# Tuning a minibinder against a DUF6933 protein

Target, a DUF6933 domain-containing protein from Eggerthellaceae (possibly one domain of it): MEIGLTDGLRKFAKMKPLPAAAETGPFFCWDANRVDVGGRKLLIVSNASNRLCAVSRMKGSDWAKIEAIAPQLIADAMMTGGASYEDYLAYMGAAGGISLSKTHGKKPLGCLSEIGNFLLPGEIDMGETIQLRLMERLNSEWICHCPTRRDYGRPCEWLAEDLAERGLRR

Starting minibinder: MEELKEEMRKMEEILPLFSEKFRKAYEKLEKIIEDEGLSDEERKDKLREPLDIFMESAGQLENAPPSAKLRHRRFVQAIAEFRLQ

Predicted structure:
């Protein structure tokens, strides 16, 4: 899977310039940004095909470790979207590895902005690093727009379609 | 429909927070919601374009009280839920 970082996130994390995006299959493209909600710094990650969203609180040293953190966060997001552990393993097998890049274009950036604008300070669980309850709302409850989709919908439904279309879900 | 109309009434308090572009999109949504001459399927189709525009208005609430953000979110979710029925 290829994870595109916004320039703002890359600079904040003090990372070297990243290569241009190379992955063309939207289901294997993710884009990440930093958002501030109620004085809290969050990492958000979104899938380019289905807008499945991963959300975590991040501490200072964590920002340089996005490549190591993101796979677990994505696994948690997929499960809040209704994927089984077997579905996640099949996805990771098809993805072929993890790399960082520049973002996958303006449309994924718009999705990250919409997610950030939707969040309320009271919804951040200060007792947890990984924001499972918020991800359940984002992925399985709330209706959103995704540029790769014909109409509004829920990320969990689009995730199920993506998995089935590629033979990764039974 | 009663849920949409209730959320619309609550939106009136925060409309001054939006630019003219987004207030015009809201007015289109309001007109379509209140048009008793439309079938539900016609209403669902007509709501999409102004909803696409109005969803962007969330960015103008960045510094607004959480209650204003919650009203905006509840309103756009109510429209989206109606359209997916």
């Amino acid at each position: 899977m290829e994870i595109g970082l916004t320039d703002g996130l890359r600079k904040f994390a003090k990372m070297k310039p990243l290569p241009a995006a190379a992955e063309t299959g939207p289901f294997f493209c993710w884009d990440a940004n930093r958002v501030d909600v109620g004085g809290r710094k969050l990492l958000i990650v979104s899938n380019a095909s289905n807008r499945l969203c991963a959300v975590s609180r991040m501490k200072g040293s964590d920002w340089a470790k996005i490549e190591a953190i993101a796979p677990q966060l994505i696994a948690d997001a997929m499960m809040t979207g209704g994927a089984s552990y077997e579905d996640y393993l099949a996805y990771m097998g098809a993805a072929g590895g993890i790399s960082l890049s520049k973002t996958h274009g303006k449309k994924p950036l718009g999705c990250l902005s919409e997610i950030g604008n939707f969040l309320l300070p009271g919804e951040i669980d200060m007792g947890e690093t990984i924001q499972l309850r918020l991800m359940e709302r984002l992925n399985s409850e709330w209706i959103c727009h995704c540029p790769t989709r014909r109409d509004y919908g829920r990320p969990c439904e689009w995730l199920a379609e993506d998995l089935a279309e590629r033979g990764l879900r039974r | 429909m009663e849920e949409l109309k209730e959320e619309m009434r609550k939106m009136e308090e925060i409309l001054p927070l939006f630019s003219e572009k987004f207030r015009k999109a809201y007015e289109k949504l309001e007109k379509i919601i209140e048009d008793e001459g439309l079938s539900d399927e016609e209403r669902k189709d007509k709501l999409r374009e102004p909803l696409d525009i109005f969803m962007e208005s969330a960015g103008q609430l960045e510094n607004a009280p959480p209650s204003a953000k919650l009203r905006h979110r509840r309103f756009v979710q109510a429209i989206a839920e109606f359209r997916l029925q």

The site combined helical target residues N117, F118, E123 and E141 with loop residues L119, L120, W142, I143 and R150 through R154. The binder has 85 residues, so every higher number below belongs to the target. All structures and effects on binding were computed, and none was measured.

From binder helix 3, R48 formed a salt bridge with D151 and a hydrogen bond to the R150 backbone, while L51, D52 and M55 gathered around Y152. Along helix 4, K69 and L70 touched L120. R73 lay against F118, L120 and W142, bonded to the F118 backbone and paired with E123. Q77 met W142 and I143, bonding to the latter's backbone. A80, E81 and L84 also touched I143, and R83 paired with D151.

The starting sequence served as the first lead, and each design was built on and compared with the current lead.

## The D151 loop and the F118 patch

Next to the current lead, the design with R48K, L51I and K69E was predicted to bind worse. Lysine kept the salt bridge with D151 but lost the R150 backbone bond and the packing against D151 and Y152. I51 still met Y152, while E69 only grazed L120. Arginine's broad guanidinium can serve several partners at once, so charge alone may not have been enough at 48, although the three mutations were not separated.

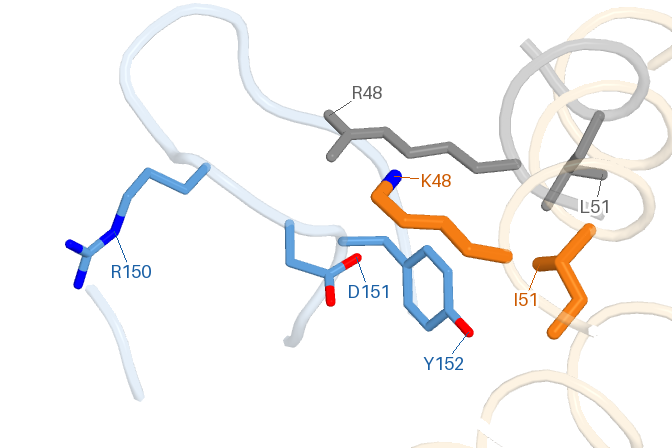
R48K and L51I beside target R150, D151 and Y152, with old side chains in gray, new ones in orange and target residues in blue. Each close-up shows one of several predicted models, with close polar atoms joined by dashes; only those that persist from model to model count as bonds in the text.

K69H, R73E and V76A together seemed to hurt predicted binding. H69 still touched L120, and A76 gave up only a faint contact with F118. E73 found a salt bridge with R137 and a hydrogen bond to W142, but lost the F118 backbone bond and sat close to the like-charged E123. That repulsion may have outweighed the new partners.

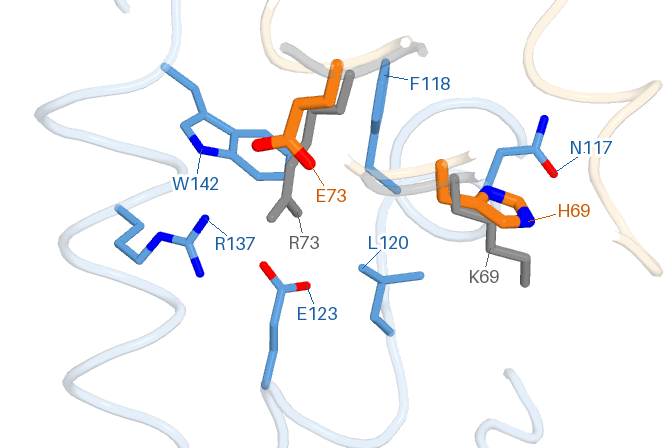
R73E and K69H among target F118, L120, E123, R137 and W142.

When D52N, R73E and L84E went into the binder, expected affinity fell sharply. The complex could not be modelled reliably, so there were no new contacts to read. In the lead, D52 had hydrogen-bonded to Y152, and L84 had rested against I143 and Y152. Adding a charge at that nonpolar contact, alongside the charge reversal at 73, was plausibly costly.

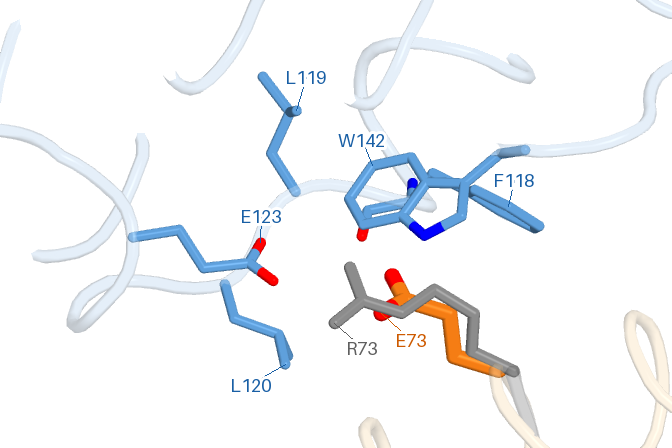
R73E laid onto the lead's pose, near target F118, L120, E123 and W142.

## Helix 4, from L120 to I143

For K69L, L70G and E81D, no real effect on affinity was expected. Leucine took over lysine's contact with L120, G70 scarcely reached it, and D81 stayed against I143 while adding a salt bridge with R154. Binder M55 and A58 picked up contacts around F118 and N117. Either the L120 edge was forgiving or these gains offset the loss, and the lead stayed unchanged.

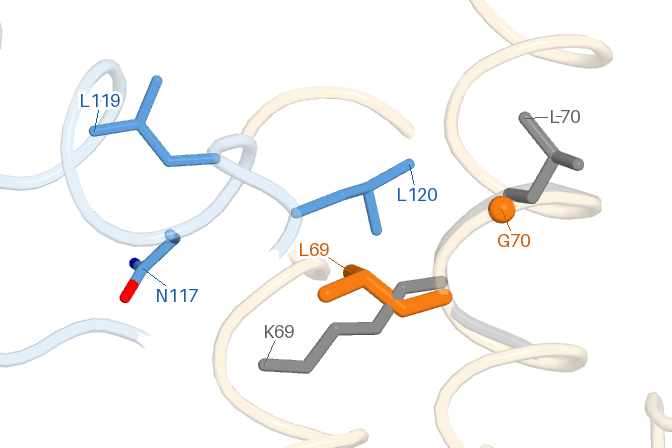
K69L and L70G near target N117, L119 and L120.

The V76A and Q77N design was predicted to bind far worse than the current lead. Asparagine, one methylene shorter than glutamine, kept the I143 backbone bond but no longer nestled against W142 and I143. V76 had only brushed F118, and V76A had already appeared in a design with a smaller setback. Suspicion therefore fell mainly on lost reach at 77.

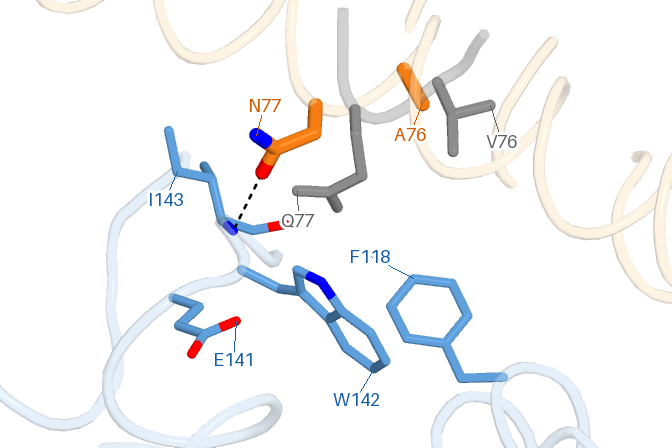
Q77N and V76A beside target F118, W142 and I143.

R73L with Q77M seemed not to matter for predicted binding. L73 kept contact with F118 and W142, and M77 with W142 and I143, but both backbone bonds and the E123 salt bridge disappeared. Binder M55 and A58 also gained contact with F118. Nonpolar packing could apparently stand in for the polar links here, though without earning a place in the lead.

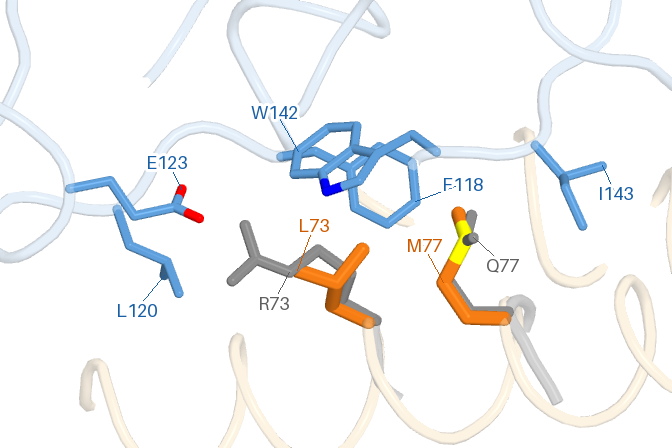
R73L and Q77M among target F118, L120, E123, W142 and I143.

## The arginines and the aromatic residues

With R48S, K69A and R83A in the binder, modelled affinity dropped steeply. Neither S48 nor A83 held on to the target, leaving D151 without either salt-bridge partner, and A69 hardly reached L120. Since position 69 had already given up its charge in a neutral design, the missing arginines were the likelier cause.

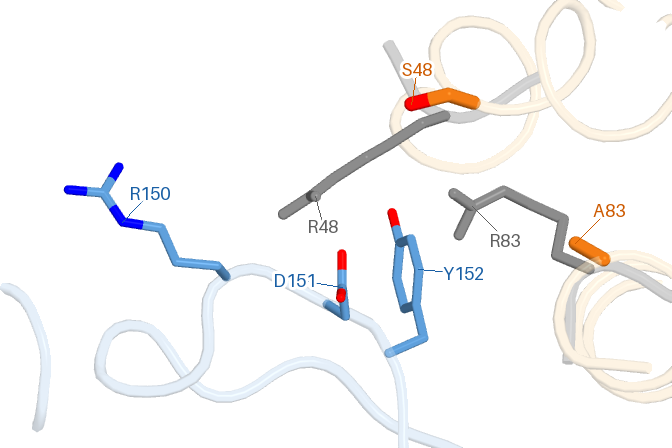
R48S and R83A beside target R150, D151 and Y152.

The computed effect of A58V, R73M and R83Y was strongly detrimental. V58 gained contacts with E114, N117 and F118. M73 kept F118 and W142 but lost the polar links, much as leucine had, and Y83 traded the D151 salt bridge for contact with Y152. The resemblance between M73 and the tolerated L73 pointed toward the lost charge at 83 or the added bulk at 58.

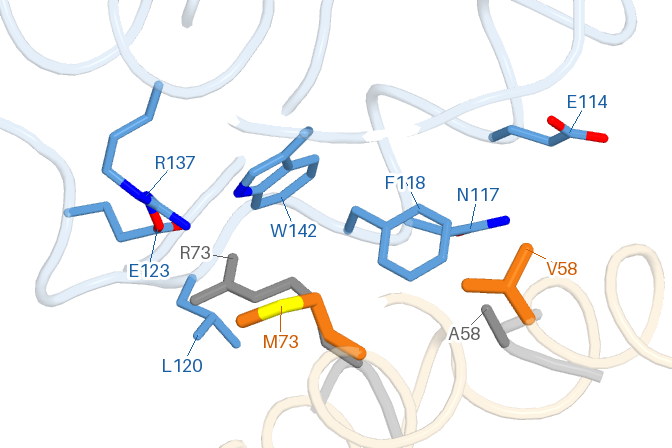
R73M and A58V near target E114, N117, F118, E123 and W142.

Against the current lead, the design carrying R48I, R73Y and Q77E was expected to bind much more weakly. No dependable placement on the target emerged. Chemically, isoleucine could not reproduce R48's polar bonds, tyrosine could not form a salt bridge with E123, and glutamate lacked glutamine's amide donor for the I143 backbone. Any of these could have contributed.

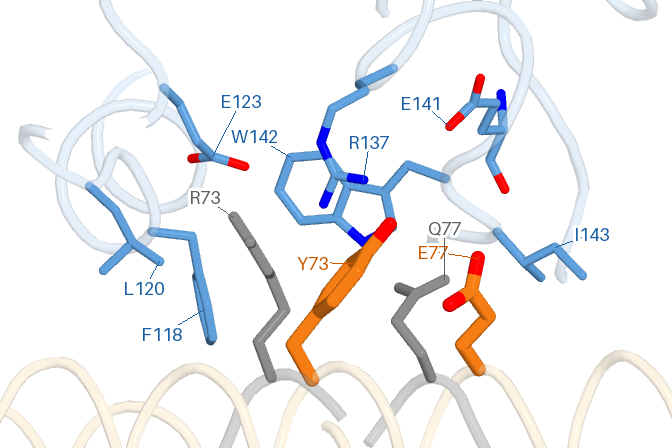
R73Y and Q77E with target F118, E123, W142 and I143.

L51A, D52A and R83E seemed to hurt predicted binding badly. Again the binder's position was too uncertain to interpret. The alanines removed side chains that had held Y152, and glutamate put a negative charge where arginine had paired with D151. Both changes probably weakened the grip on the same target loop.

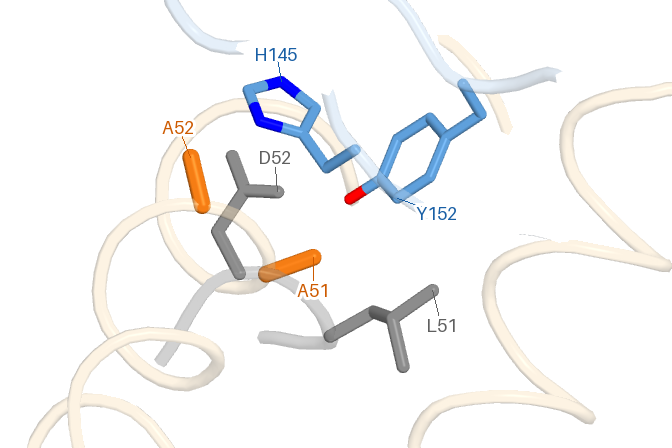
D52A and L51A near target H145 and Y152.

## The rim and nearby surface

When K69E and L70F were introduced, predicted affinity held, and the lead was kept. Both new side chains touched L120, while binder M55, A58 and H72 gained contact with F118. The L120 edge again looked permissive. This also suggested that K69E was not the main problem in the first design, which strengthened the case against R48K or L51I.

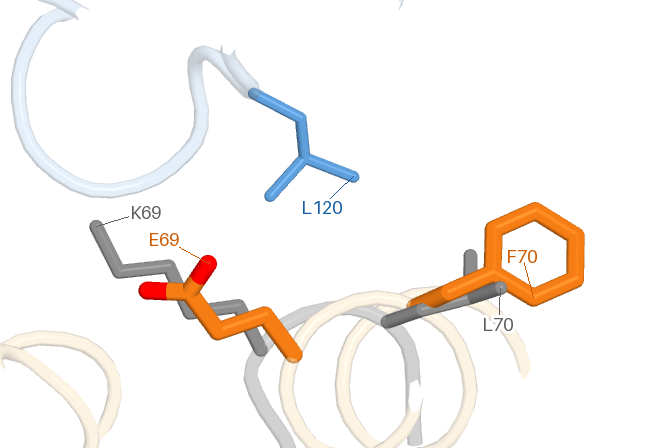
K69E and L70F beside target L120.

The expected effect of K10A, E62K and E81K was beneficial, and this design became the current lead. Position 10 in helix 1 and position 62 in a loop made no lasting contact with the target, before or after. K81 lay against I143 as glutamate had. The contacts did not explain the gain, although all three mutations were carried forward.

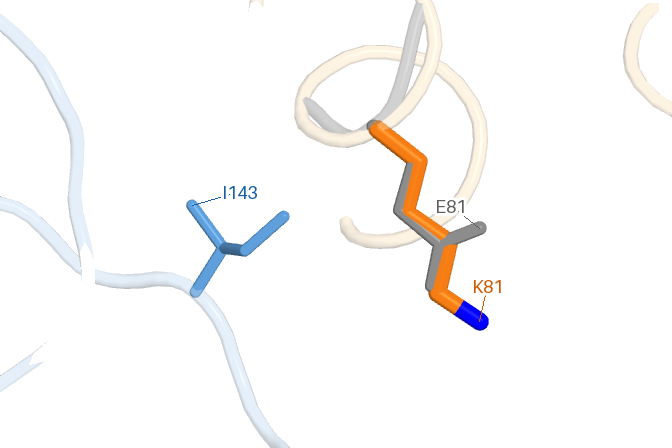
E81K beside target I143.

Next to this new lead, the R48W, M55L and R83M design was predicted to bind worse. W48 covered R150, D151 and Y152, and M83 touched Y152, but neither could form a salt bridge with D151. L55 met H145 instead of Y152, and D52 lost its hydrogen bonds to Y152. Nonpolar bulk apparently made a poor substitute for charge pairing on this loop.

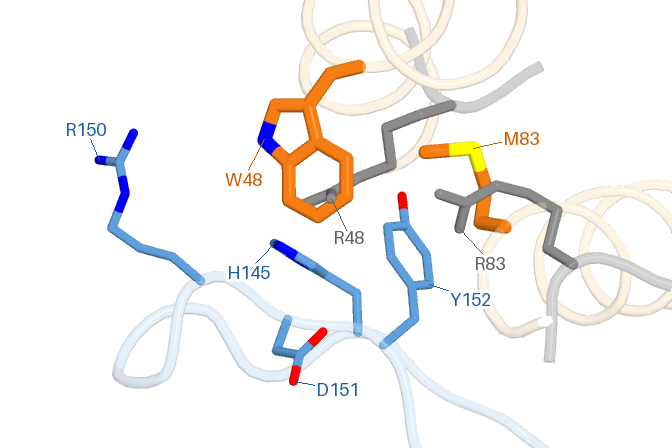
R48W and R83M with target H145, R150, D151 and Y152.

G59A with Q77L seemed to weaken predicted binding. Position 59 only brushed N117 in either form. In this lead Q77 lay against F118 and W142, and leucine kept those contacts but lost the I143 backbone bond. Methionine had lacked that bond in a neutral design, so its greater reach and flexibility may have compensated where branched leucine could not. G59A could also have contributed.

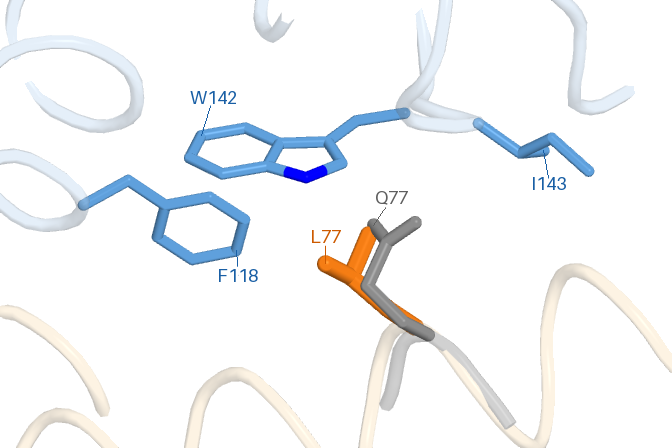
Q77L beside target F118, W142 and I143.

When S67E and H72S were added, expected affinity rose, and this design became the current lead. Neither helix 4 position consistently touched the target, before or after. The backbone hydrogen bond from D52 to Y152 was lost, so that bond appeared dispensable. An effect on the helix itself was possible, but the contacts offered no explanation.

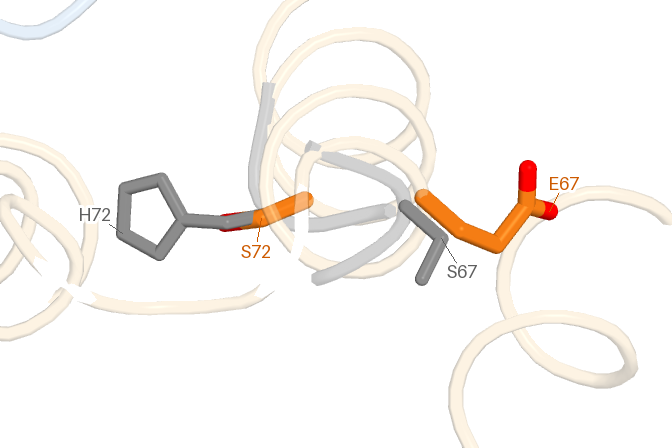
S67E and H72S, with no target residue close enough to be drawn.

## The resulting complex

The best design overall carried K10A, E62K, S67E, H72S and E81K: MEELKEEMRAMEEILPLFSEKFRKAYEKLEKIIEDEGLSDEERKDKLREPLDIFMESAGQLKNAPPEAKLRSRRFVQAIAKFRLQ

It was predicted to bind far better than the start, with a confidently modelled interface. Most original contacts remained, and K69 also hydrogen-bonded to the N117 and L119 backbones. Of the mutated residues, only K81 steadily touched the target.

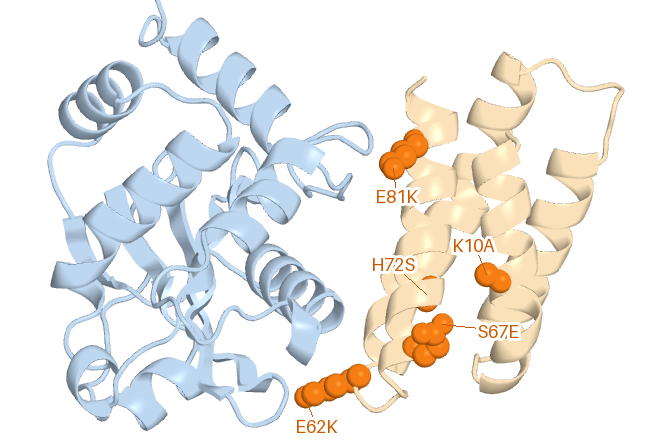
The whole final complex, with the target in pale blue, the binder in pale orange and side chains that differ from the start as orange spheres.

## What this target wants from a binder

The predictions favored arginines at binder positions 48 and 83, facing target D151. Every design that replaced either fared worse, though always with other mutations present. They also favored keeping L51, D52 and M55 around Y152, and nonpolar A80 and L84 against I143.

At F118 and W142, the preferred pair was R73 and Q77, which combined long side chains with backbone hydrogen bonds. Leucine and methionine together were a comparable alternative. Positions 69, 70 and 81 accepted varied chemistry, and the predicted gains came from mutations at the rim or away from the target.

The changes to avoid, by these predictions, were removing the positive charges beside D151, placing an acid at 73 near E123, shortening residue 77, and trimming the side chains that held Y152.